# A Nanobody on the Tail Tube Protein of a Nevskia Phage

The target is a phage tail tube protein from Nevskia; proteins of this kind stack into the tube through which a phage passes its DNA. The binder is a nanobody, a single antibody domain that reaches its target mainly through three loops, CDR1, CDR2 and CDR3. Everything reported here is computed, not measured: a structure prediction model supplied both the poses and the interface scores that rank the mutants, and no assay was run.

Target sequence: MAKKILGRATIKFDGRTVLSKKGSTLDPGGVARTPVVGSRSVHGFTEELTACSLDVKITQTDEIALEEIRAIEDATIVFEGDDGVSYVITGAFSTTTPKLAETEGEISATFSGTSCDRV

Starting nanobody: EVQLQASGGGLVQAGGSLRLSCAASGRIRRILFVAWFRQAPGKEREFVTAIQWGGDGASYTDSVKGRFTISRDNAKNTVYLEMNSLKPEDTAVYYCATPQLGTPRVNASLENWAYWGQGTQVTVSS

Here is the predicted structure of the unmutated complex.
Amino acid sequence: MAKKILGRATIKFDGRTVLSKKGSTLDPGGVARTPVVGSRSVHGFTEELTACSLDVKITQTDEIALEEIRAIEDATIVFEGDDGVSYVITGAFSTTTPKLAETEGEISATFSGTSCDRV
Amino acid sequence: EVQLQASGGGLVQAGGSLRLSCAASGRIRRILFVAWFRQAPGKEREFVTAIQWGGDGASYTDSVKGRFTISRDNAKNTVYLEMNSLKPEDTAVYYCATPQLGTPRVNASLENWAYWGQGTQVTVSS
Repeated sequence: MAKKILGRATIKFDGRTVLSKKGSTLDPGGVARTPVVGSRSVHGFTEELTACSLDVKITQTDEIALEEIRAIEDATIVFEGDDGVSYVITGAFSTTTPKLAETEGEISATFSGTSCDRV
Repeated sequence: EVQLQASGGGLVQAGGSLRLSCAASGRIRRILFVAWFRQAPGKEREFVTAIQWGGDGASYTDSVKGRFTISRDNAKNTVYLEMNSLKPEDTAVYYCATPQLGTPRVNASLENWAYWGQGTQVTVSS
């Protein structure tokens, strides 16, 4: 059963390092059972695989533009969970269009990667 | 474009073992899952197993659980299928596949899978 983990990410790309706010979340992915709704189900559930997915919140600065975050294709991310477990995500790329919350000066972004390993 | 190459098929006696390989090349940075499907003569292509590229999640169809193991080597951009205790009903063309790049959820349904390799024949004799 997949479990979201609260924590904080360090994102390294293009020789730069960006630290996320606390309260970022990691879903390490895995197998989940999804209820089947409808008349054709034999079992009432199907198995789904979900990706390793990281939701981050980043303080906007003069040195980080939304388009730079959107363009990330090969970052290394260290996620330190509040539970004391760390993950390293390599080959990380942005999976959604980052959004700026102008009132809070905060950029919301989602990443996945080609490797997502517990350390 | 993603290119997938399946290899390692062959003829084996019942009870034997084979290892299939699926090598990914091209635009592979956004691969999040790889699956194996198989198609026996006169039957529909069916899901065998899939693995999460960036983690340890794997799913298997019931008929292969305990006999087949999927694994990956990200350094070689390759997914493996270890097939043990093979039965004649495992005879099929085996295909590897990946969904649309960046897709965060998949299941066994064929419509989830967008890129397909050429198949490799596995034949299990009595």

Residues are numbered sequentially along each chain, not by an antibody scheme.

The site poses a mixed chemical problem. Most of it is β-strand, with exposed backbone that a loop can pair with. Target residues V31, L49 and F93 offer greasy surface, while E47, E48, E73 and D74 bring negative charge, and threonines and serines lie between. A binder must cover the first group without leaving the second unanswered. In the starting pose, binder F33 lay on L49, T50 and A51, R29 and R105 formed salt bridges with D74 and E48, and the backbones of G54, P104 and V106 hydrogen-bonded to the target's backbone.

1. The first mutant carried F33->L in CDR1. F33 packed its aromatic ring against target L49, T50 and A51. The mutant scored far below the starting design, which remained the running best. The model could not place L33 with confidence, so there are no new contacts to read. Leucine is greasy too but lacks the flat ring, and that loss is a likely reason.

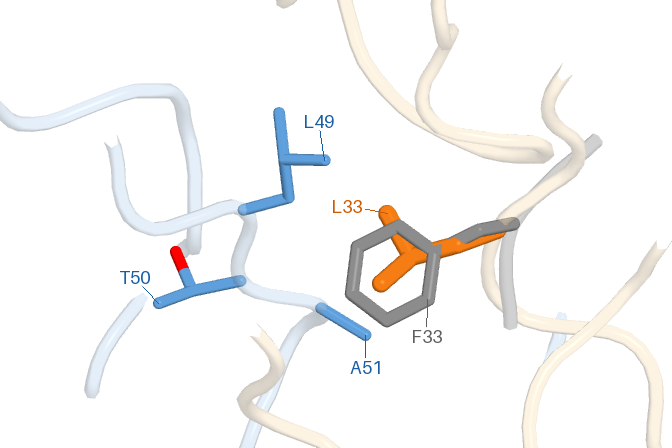
Binder F33->L beside target L49, T50 and A51, with the old side chain in gray, the new one in orange and the target's residues in blue. Dashes in these pictures mark polar contacts in a single prediction; some don't hold up in repeat predictions, and the text doesn't count them.

2. Next came I51->M in CDR2, at a residue that only grazed target L49. This mutant ranked higher and became the running best. M51 made the same light contact with L49, and L32 elsewhere in the binder no longer packed against S112. The contacts therefore do not explain the predicted gain.

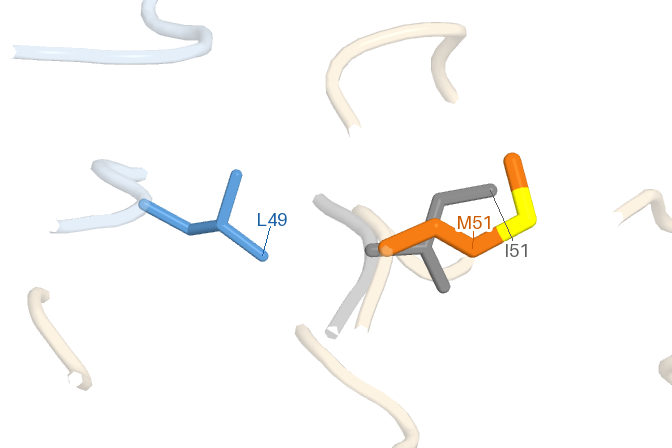
Binder I51->M near target L49.

3. G54->D placed an acidic side chain in CDR2, where the glycine's backbone hydrogen-bonded to the backbone of target T114. The result was a large predicted loss, and the change was dropped. D54 had no reliable pose. A plausible reason is bulk: glycine has no side chain, and aspartate needs room beside the target.

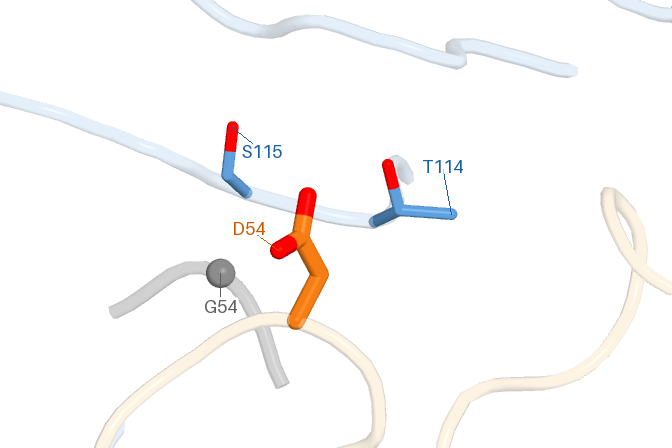
Binder G54->D near target T114 and S115.

4. Two changes were made together: F33->M in CDR1 and R105->T in CDR3. F33 still covered L49, T50 and A51, while R105 packed on E48 and T50 and formed a salt bridge with E48. The double mutant is expected to be a far weaker binder than the running best, which stood. Neither new residue was placed confidently. The pair removed both an aromatic ring and a positive charge, and this mutant cannot divide the blame between them.

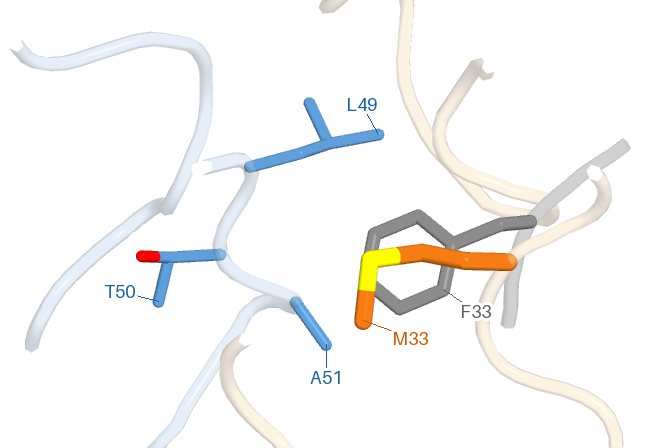
Binder F33->M beside target L49, T50 and A51.

5. Another pair followed in CDR1, R29->S with R30->G. R29 packed on target D74 and held a salt bridge with it; R30 lay against F93. Together the changes scored below the running best and were not kept. S29 made only slight contact with E73 and F93, and G30 had no lasting contact at all. Losing two positive charges beside an acidic patch probably hurt, though the share of each change is unknown.

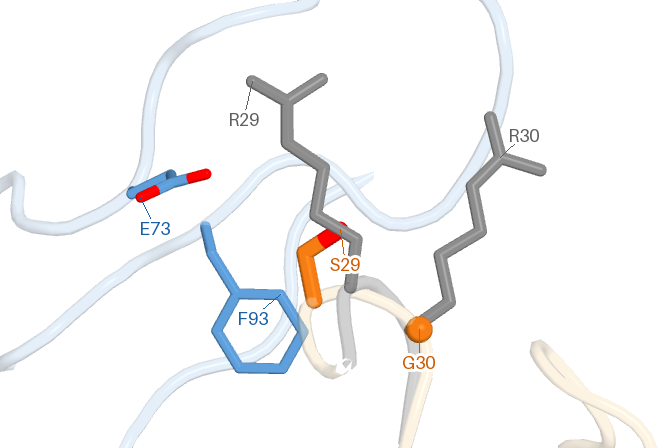
Binder R29->S and R30->G near target E73 and F93, with the old binder laid onto the new pose.

6. I31->H changed a CDR1 residue that had no steady contact with the target. Even so, the mutant ranked far lower, and the running best was unchanged. H31 could not be placed with confidence. Since I31 was not a contact residue, the interface offers no explanation for the size of this drop.

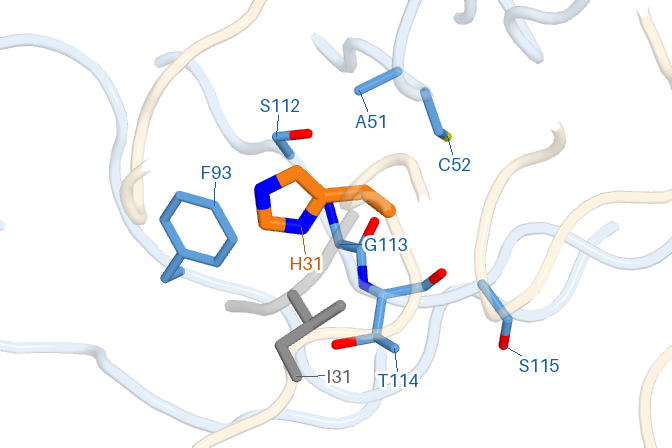
Binder I31->H, laid onto the earlier design's pose, with target A51, C52, F93, S112, G113, T114 and S115.

7. R30->N tested one CDR1 position alone, where the arginine packed on target F93. The mutant is expected to be a weaker binder, and R30 was retained. N30 still packed on F93, so the contact survived in kind. Asparagine is shorter and uncharged, which may make it a poorer partner for this part of the site.

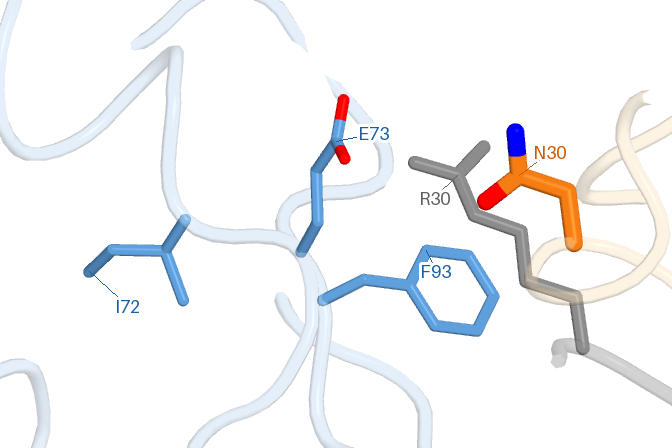
Binder R30->N near target I72, E73 and F93.

8. In CDR3, G102->P replaced a glycine that made only passing contact with target F93. It scored below the running best and was set aside. P102 did pack on F93, but the salt bridge between binder R105 and target E48 disappeared. Proline stiffens the backbone, and the cost of that to the loop may have outweighed the added contact.

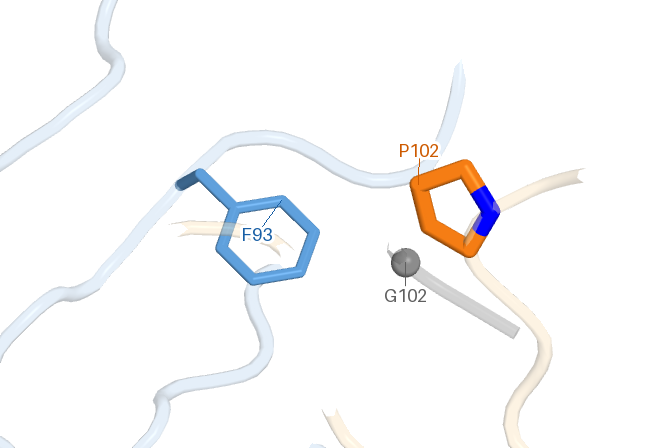
Binder G102->P near target F93.

9. R105->L, also in CDR3, replaced the arginine that packed on E48 and T50 and bridged to E48. The outcome was a predicted loss, so the arginine stayed. L105 kept the packing on both target residues but could not form the salt bridge. An uncharged side chain leaves the acid of E48 without a partner, which is the likely reason.

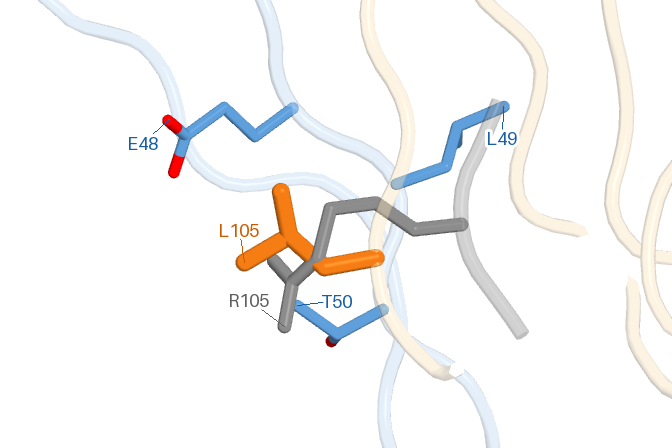
Binder R105->L beside target E48, L49 and T50.

10. G57->L gave CDR2 a large greasy side chain where the glycine had only skimmed target G30, V31 and L49. The mutant scored above its predecessor and became the new running best. L57 packed on all three residues; L32 also gained packing on T114, and S59 on L49. The salt bridge from R105 to E48 was absent from this pose. Greasy cover over V31 and L49 probably more than repaid that.

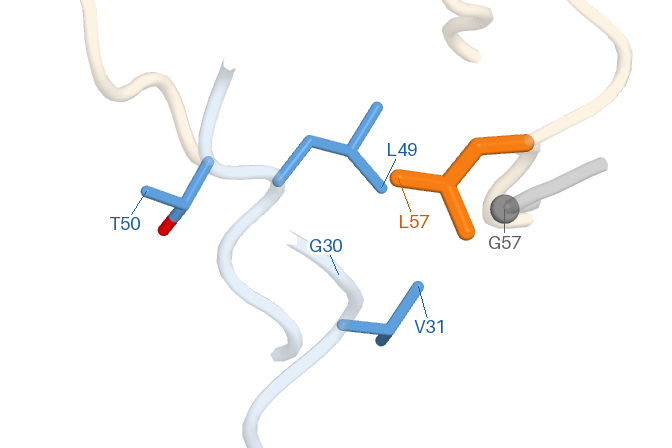
Binder G57->L over target G30, V31, L49 and T50.

11. L32->Q in CDR1 was combined with G102->A in CDR3. L32 packed on target F93 and T114, and G102 lightly touched F93. The pair ranked higher than the running best and replaced it. Q32 kept its packing on F93 and added side-chain hydrogen bonds to S112 and to the backbone of G113. A102 now packed on F93, and Q52 gained packing on T114. Glutamine's polar end suits this polar stretch, but the two changes were never separated, so neither can claim the gain.

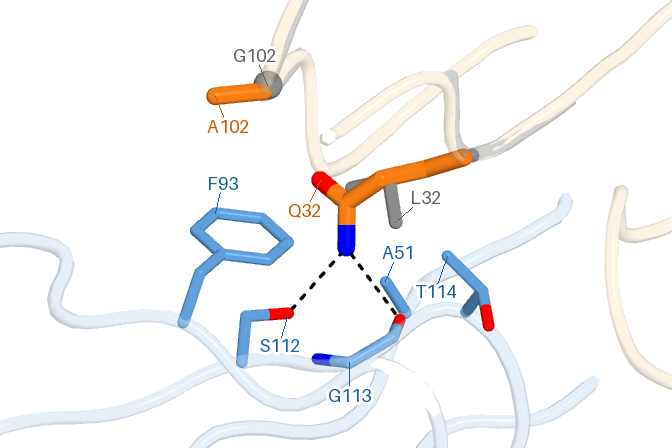
Binder L32->Q and G102->A near target A51, F93, S112, G113 and T114.

12. S59->G altered a CDR2 serine that hydrogen-bonded to target E47 and packed on E47 and L49. This was a large predicted loss, and S59 was kept. G59 only brushed the same two residues. Binder K65 formed a new salt bridge with E47, yet the score did not recover. Glycine has no side chain with which to make the lost hydrogen bond, a likely part of the cost.

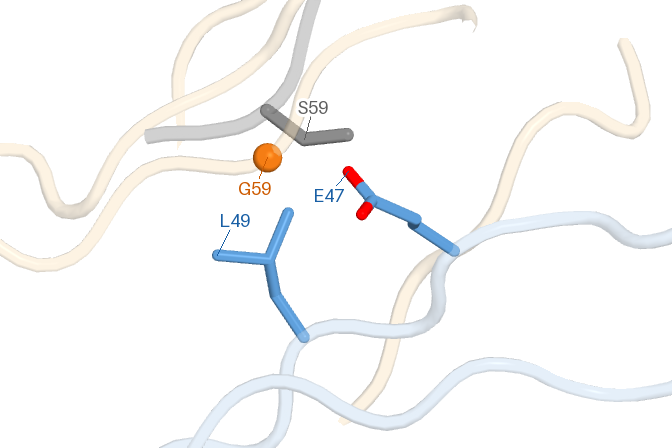
Binder S59->G near target E47 and L49.

13. L57->G restored the original CDR2 glycine in place of the leucine that packed on G30, V31 and L49. The mutant fell far below the running best, and L57 remained. G57 merely skimmed those residues. Packing by R29 on D74 and by Q52 on T114 and S115 was lost as well. Uncovering greasy target surface is the simplest explanation.

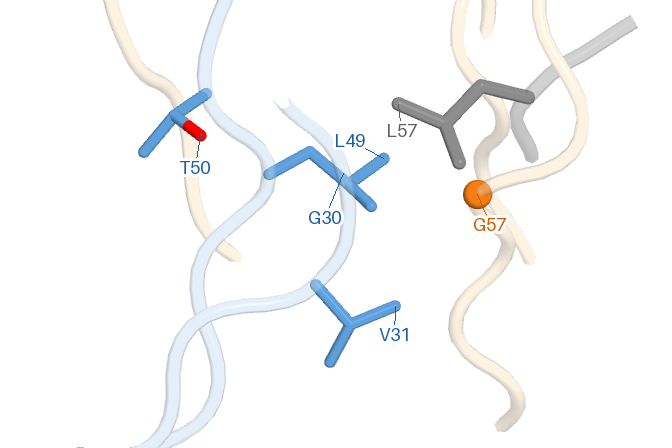
Binder L57->G near target G30, V31, L49 and T50.

14. G54->T returned to the CDR2 glycine whose backbone bonded to that of T114. It ranked far lower, and the glycine was kept. Yet the backbone bond persisted, and T54 added side-chain hydrogen bonds to T114 and S115 as well as packing on T114. N107 gained packing on E48, while Q52 lost its packing on T114. These contacts do not account for the drop; crowding by the added side chain is only a possibility.

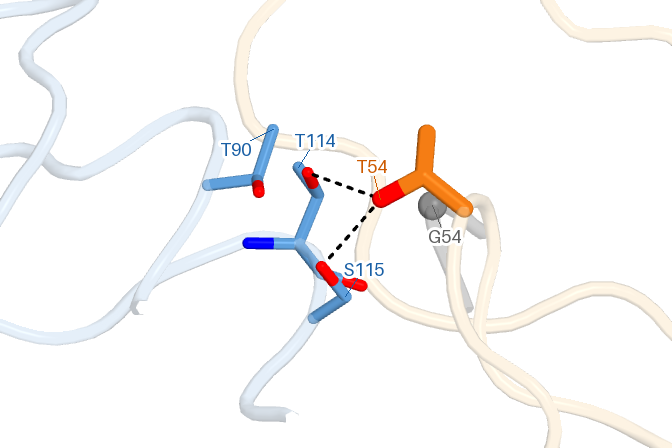
Binder G54->T near target T90, T114 and S115.

15. G55->P changed the neighboring CDR2 glycine, which lightly touched target T114 and S115. The mutant is expected to be a far weaker binder and was not carried forward. P55 held no steady contact, Q52 came away from T114 and S115, and L57 no longer packed on L49. Proline's rigidity may have disturbed the loop that carries all three residues.

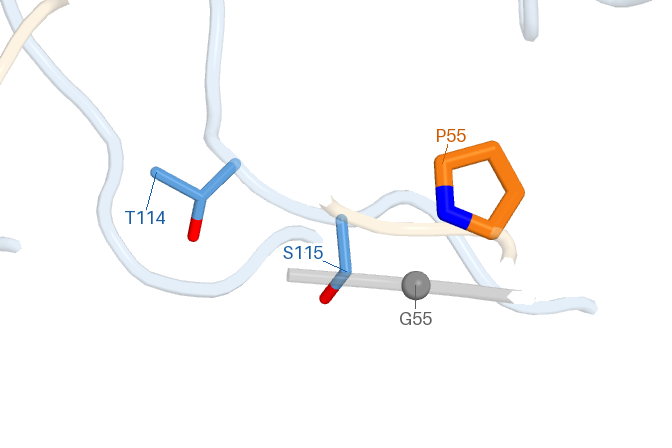
Binder G55->P near target T114 and S115.

The best design overall was therefore the one reached with the eleventh mutant. It carries I51->M, G57->L, L32->Q and G102->A, and is predicted to be a far stronger binder than the starting nanobody.

Final nanobody: EVQLQASGGGLVQAGGSLRLSCAASGRIRRIQFVAWFRQAPGKEREFVTAMQWGGDLASYTDSVKGRFTISRDNAKNTVYLEMNSLKPEDTAVYYCATPQLATPRVNASLENWAYWGQGTQVTVSS

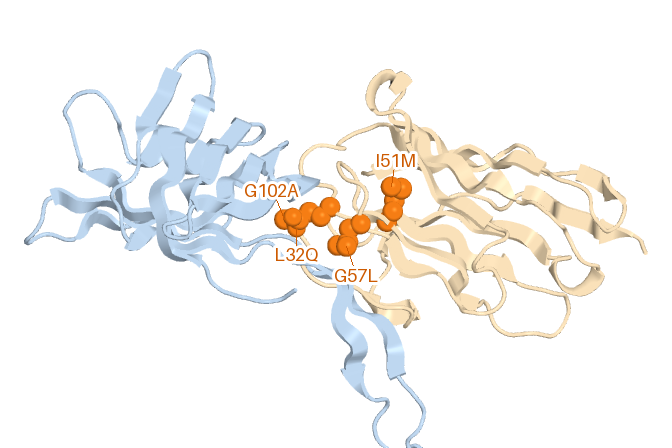
The whole final complex, with the target in pale blue, the nanobody in pale orange and the side chains that differ from the start shown as orange spheres.

What does this target want from a binder? The predictions favor greasy cover at its center: an aromatic ring at binder position 33 over L49, T50 and A51, and a large aliphatic side chain at 57 over G30, V31 and L49. The case for leucine at 57 is the firmest, because adding it helped and removing it hurt.

Around that center, polarity and charge matter. A small hydrogen-bonding residue, serine, is favored at 59 beside E47. Arginine is favored at 30 near F93 and at 105 beside E48, although the final pose shows R105 packing on E48 without a salt bridge. R29 lies by D74, but it was tested only together with R30. Glutamine at 32 and alanine at 102 worked as a pair, and their separate worth is unknown. Methionine at 51 helped, and isoleucine at 31 was better than histidine, for reasons the contacts do not reveal.

The predictions advise against side chains at G54, where both aspartate and threonine failed badly, and against proline at 55 or 102. They also caution against judging by contacts alone, since threonine at 54 gained several and still ranked far lower. One blemish remains in the final pose: binder K65 sits close to target R33, a pairing of like charges that no mutant addressed.